Our target is an NAD(P)H-binding protein from Corallococcus exiguus, possibly just one domain of it. The site combines a largely hydrophobic helical surface with neighbouring loops.

The target sequence: MMRILVIGAAGNTGRPIAEGLTAEGFTVRTATRDTRPPVTAAEHVRFDWADLSTHRPALEGVDRMYVLAPALVEDPSVLMIPVLERALAGGVRRVVLLSASVVPEEGPGLGKVHHFLRGHVSEWSVLQPSWFMQNFISPVHHHHASLRRDGRLVTATGQGRVGFVDAEDIAAVGVRALADAKSHDTAQVITG

The starting nanobody, numbered sequentially like the target: EVQLQASGGGFVQPGGSLRLSCAASGATLSNSIMGWFRQAPGKEREFVSAILTIPETEHYYADSVKGRFTISRDNSKNTVYLQMNSLRAEDTATYYCAWARVSVDGIGPTYWGQGTQVTVSS

Everything here is computational: predictions, not assays, supply both structures and outcomes.

At the start, the binder's framework and CDRs gather around target F132, M133 and F136, while binder D105 hydrogen-bonds to target N12 and T13. Every swap is on the binder, and each variant is compared with the baseline, our best design so far.

We begin with L52F and G106L. In CDR2, L52 rests against target V102 and F132; in CDR3, G106 grazes target N12, W131 and F132. The variant is predicted to underperform the baseline badly. No reliable pose emerges, and either enlargement could be responsible.

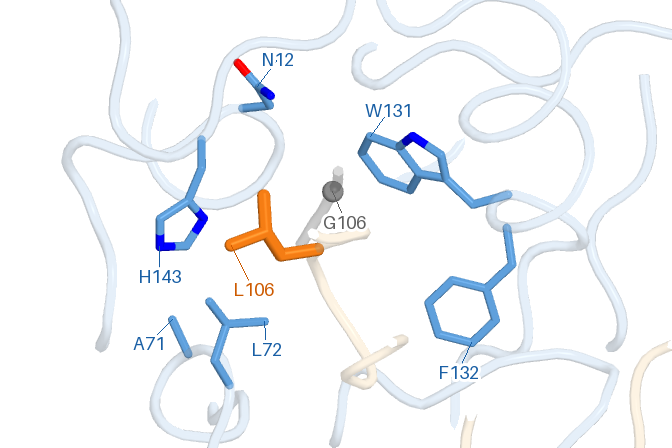
G106L near target N12, W131 and F132, with the old side chain gray, the new one orange and target residues blue. Only one of the repeated predictions is pictured each time, with dashes for its possible hydrogen bonds; only those that persist from model to model count as bonds in the text.

Next come I54F and I107V. I54 in CDR2 touches target F132, and I107 in CDR3 touches target N135 and F136. Together they render the modelled binder stickier, and become our baseline. F54 keeps F132 and adds target A100 and V103, while V107 lies against F132 and N135. The ring's longer reach may help, though we cannot separate the swaps.

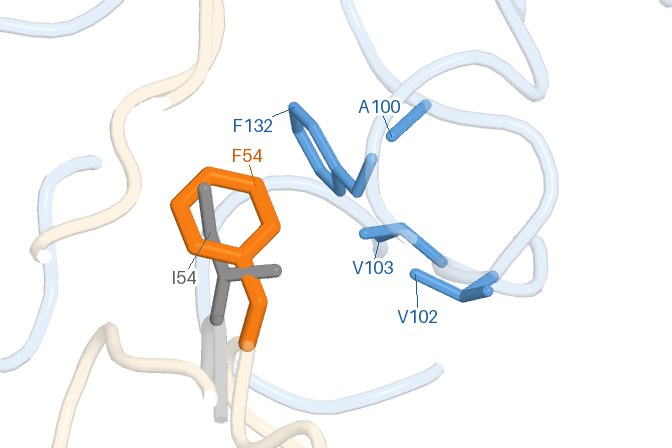
I54F beside target A100, V103 and F132.

Now take L52I and F54L, whose original side chains both contact target F132 and its nonpolar surroundings. The computed verdict is strongly detrimental. There is no dependable pose, which suggests that shape matters here as well as hydrophobicity.

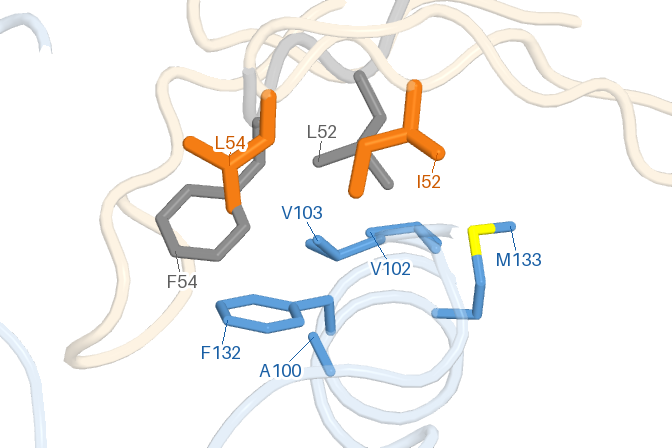
L52I and F54L near target V102, V103 and F132.

G35I and A100P alter two small residues facing target F136: CDR1's G35 brushes it, and CDR3's A100 sits against it. The expected effect on affinity is severely harmful. The complex cannot be modelled confidently; crowding or proline's backbone constraint might explain that.

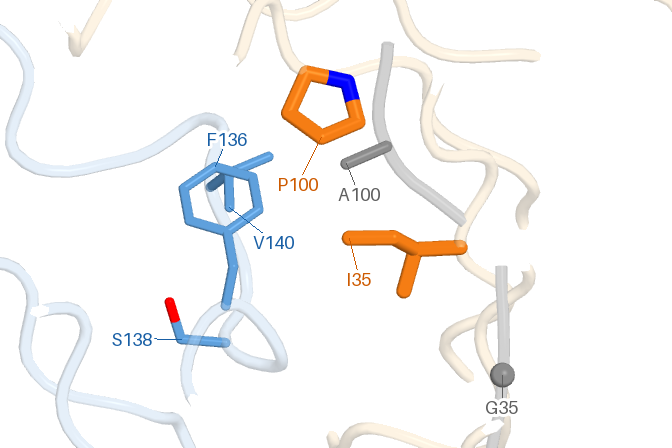
G35I and A100P around target F136.

V104P changes a CDR3 valine nestled against target L68, L98 and L110. The predicted call is worse. Proline keeps L98 and L110 but loses L68, perhaps filling this hydrophobic recess less well.

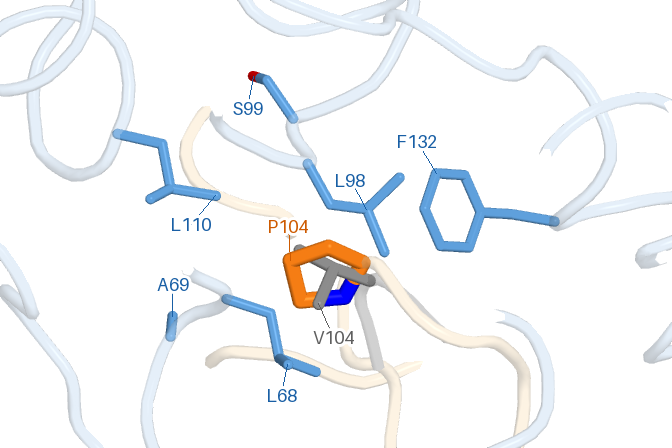
V104P among target L68, L98 and L110.

L52M and V104I pair that same valine with the leucine on target V102 and F132. They would seem to leave predicted affinity lower. I104 adds target S99, but M52 trades target V102 for M133, and binder F54 loses target A100 and V103. Disturbed CDR2 packing may outweigh any gain.

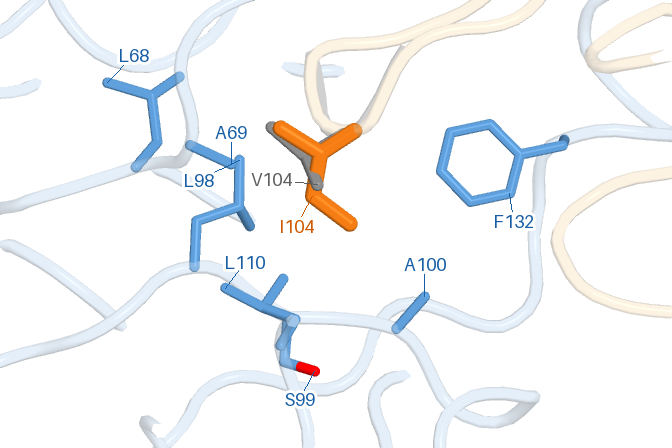
V104I among target L68, L98, S99 and L110.

N31F replaces a CDR1 asparagine with no consistent target contact. This variant is predicted to outperform the baseline, and we carry it forward. F31 lies against target L72, V73 and E74, and binder R101 also reaches L72. The ring probably covers nonpolar loop surface that was going unused.

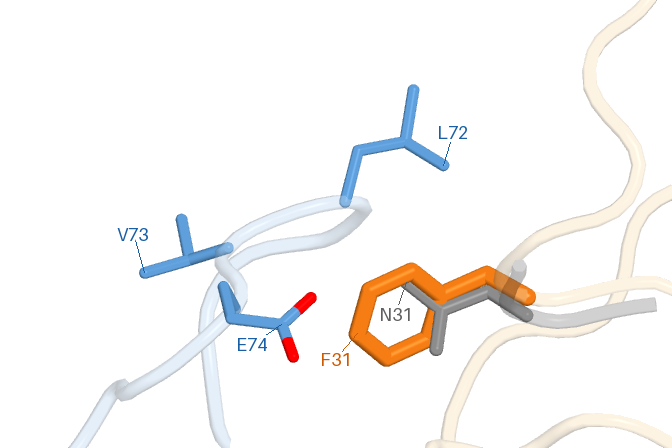
N31F beside target L72, V73 and E74.

G106K returns to the glycine skimming target N12, W131 and F132. It makes the modelled binder far less sticky. The pose shifts, and lysine only brushes target N135. Presumably a long, charged side chain cannot fit here, or the loop needs glycine's flexibility.

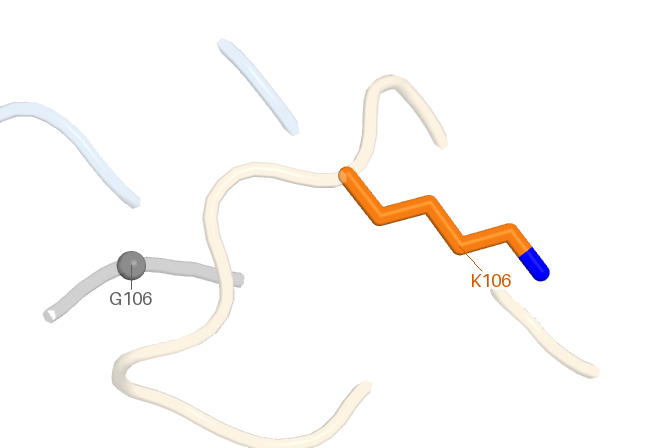
G106K, with the old binder laid onto the new pose and no target residue close enough to draw.

Consider S103T with V104Y. S103 lightly touches target A71 and F132, and V104 now meets target L68, L98 and S99. The computed verdict is beneficial, so both join the baseline. T103 stays peripheral, while Y104 contacts target A69, S99, V103 and L110. Binder G108 also gains a backbone hydrogen bond to target H141. Tyrosine plausibly spans the recess better, though the credit belongs to the pair.

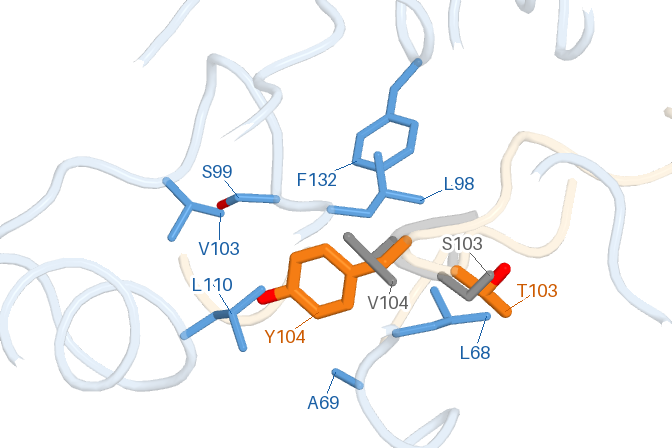
S103T and V104Y near target A69, S99, V103 and L110.

A100V enlarges the binder alanine lying on target F136. The expected effect on affinity is strongly detrimental. Valine still touches F136, but binder L52 loses target V102 and F132, and binder F37 loses target H142. Two extra methyl groups may be enough to wedge the surfaces apart.

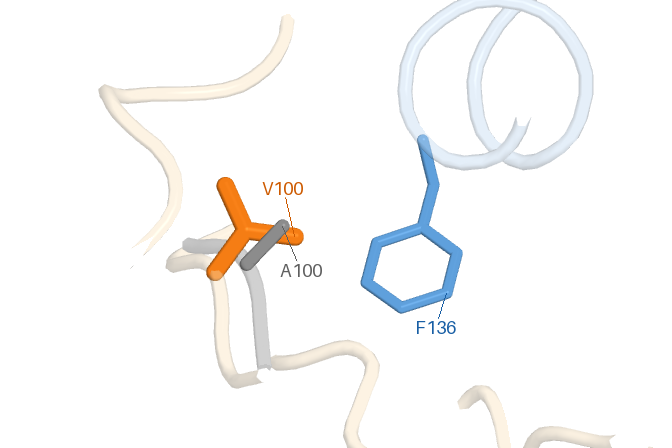
A100V against target F136.

Then we have F31L and P109I. F31 covers target L72, V73 and E74, while CDR3's P109 just reaches target A145 and R149. The predicted call is much worse. L31 loses V73, I109 finds no steady partner, and CDR2 contacts rearrange. Losing either the aromatic surface or proline's rigidity could be the cost.

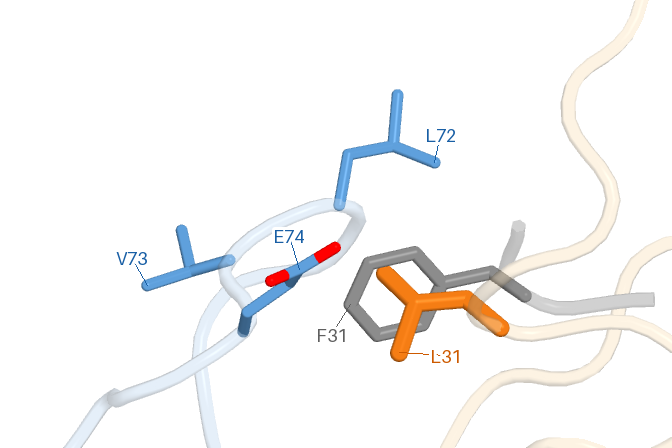
F31L beside target L72, V73 and E74.

G35M and A100F revisit the glycine and alanine facing target F136. They appear to leave predicted affinity far lower. No trustworthy pose results, consistent with there being little spare room around that target ring.

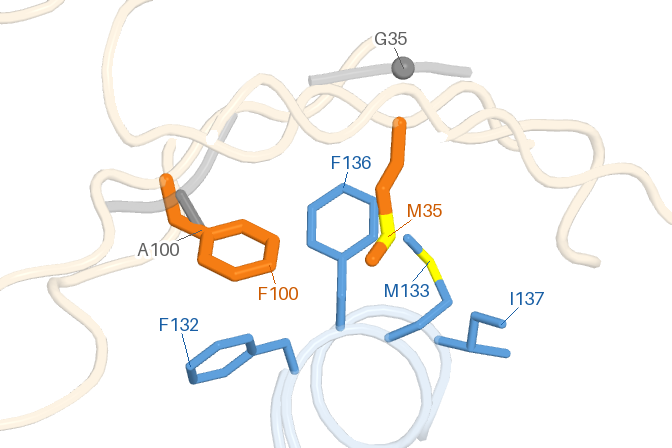
G35M and A100F near target F132, M133 and F136, with the variant laid onto the earlier design's pose.

Next are V102M and Y104V. Binder V102 touches target F132, and Y104 spans target A69, S99, V103 and L110. The variant is predicted to fall far short of the baseline. M102 keeps F132, while V104 contacts only target L68 and L98. That fits an advantage for tyrosine, although methionine may share the blame.

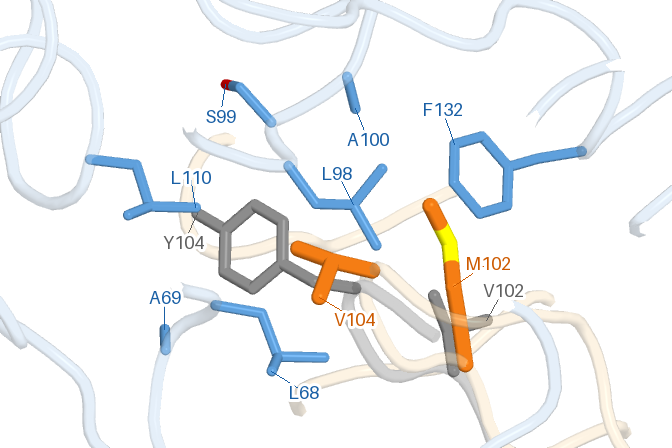
V102M and Y104V near target L68, L98, L110 and F132.

A50D changes a CDR2 alanine resting on target F136. It renders the binder much less sticky in the prediction. No convincing pose is found, probably because burying a carboxylate against a hydrophobic ring strips away its water without compensation.

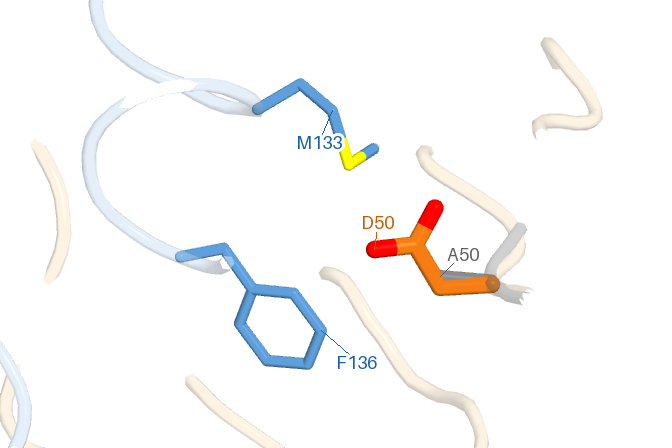
A50D near target M133 and F136, with the variant laid onto the earlier design's pose.

G106Y and G108S replace two CDR3 glycines, one grazing target W131 and F132, the other hydrogen-bonding through its backbone to target H141. The computed verdict is heavily detrimental. Y106 only skims target N12 and F164, and the H141 bond disappears. Side chains here may distort the loop.

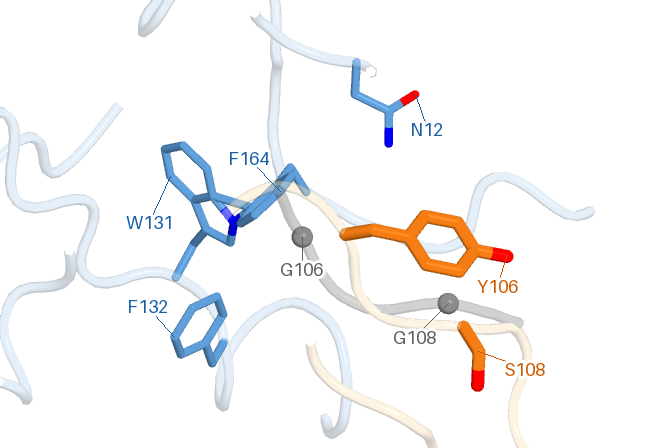
G106Y and G108S, with target N12, W131, F132 and F164.

F31N and F54L exchange the rings lying on target L72 through E74 and on target V103 and F132. The expected effect on affinity is sharply negative. N31 has no lasting contact, L54 keeps only F132, and the binder's contacts with target H141 vanish. Reduced nonpolar coverage is a likely cause.

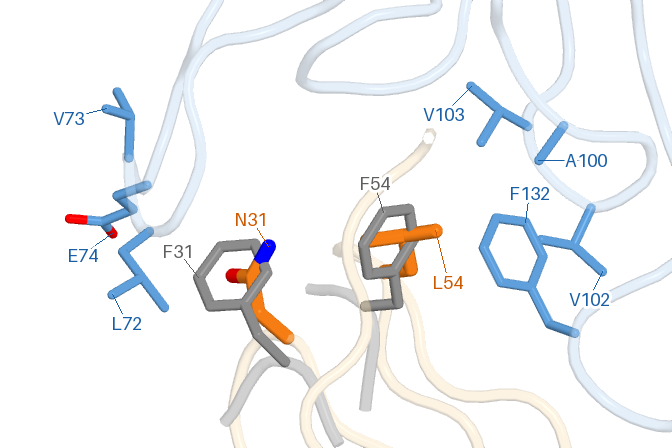
F31N and F54L near target L72, V73, V103 and F132.

Our best design therefore carries N31F, I54F, S103T, V104Y and I107V. It is predicted to bind far better than the start, with a confidently modelled interface.

Its sequence: EVQLQASGGGFVQPGGSLRLSCAASGATLSFSIMGWFRQAPGKEREFVSAILTFPETEHYYADSVKGRFTISRDNSKNTVYLQMNSLRAEDTATYYCAWARVTYDGVGPTYWGQGTQVTVSS

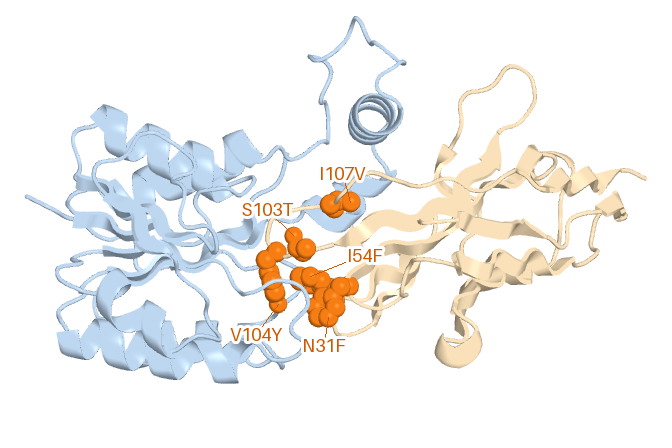
The final complex, with the target pale blue, the binder pale orange and side chains differing from the start as orange spheres.

So what does this target want? The predictions favor a close-fitting hydrophobic centre over target F132, M133 and F136, supplied by binder I33, F37, F47, L52 and V102, with small residues at binder positions 35, 50 and 100.

Around that centre they favor aromatics: binder F31 on target L72 through E74, F54 on target V103 and F132, and Y104 near target S99 and L110. Only F31's benefit is shown in isolation. Binder D105, never varied, provides hydrogen bonds to target N12 and T13, and G108 provides one to target H141.

The predictions favor keeping glycine at binder position 106, and probably at 108. They argue against bulk or charge facing target F136, proline at binder position 104, and shrinking the aromatics at the rim.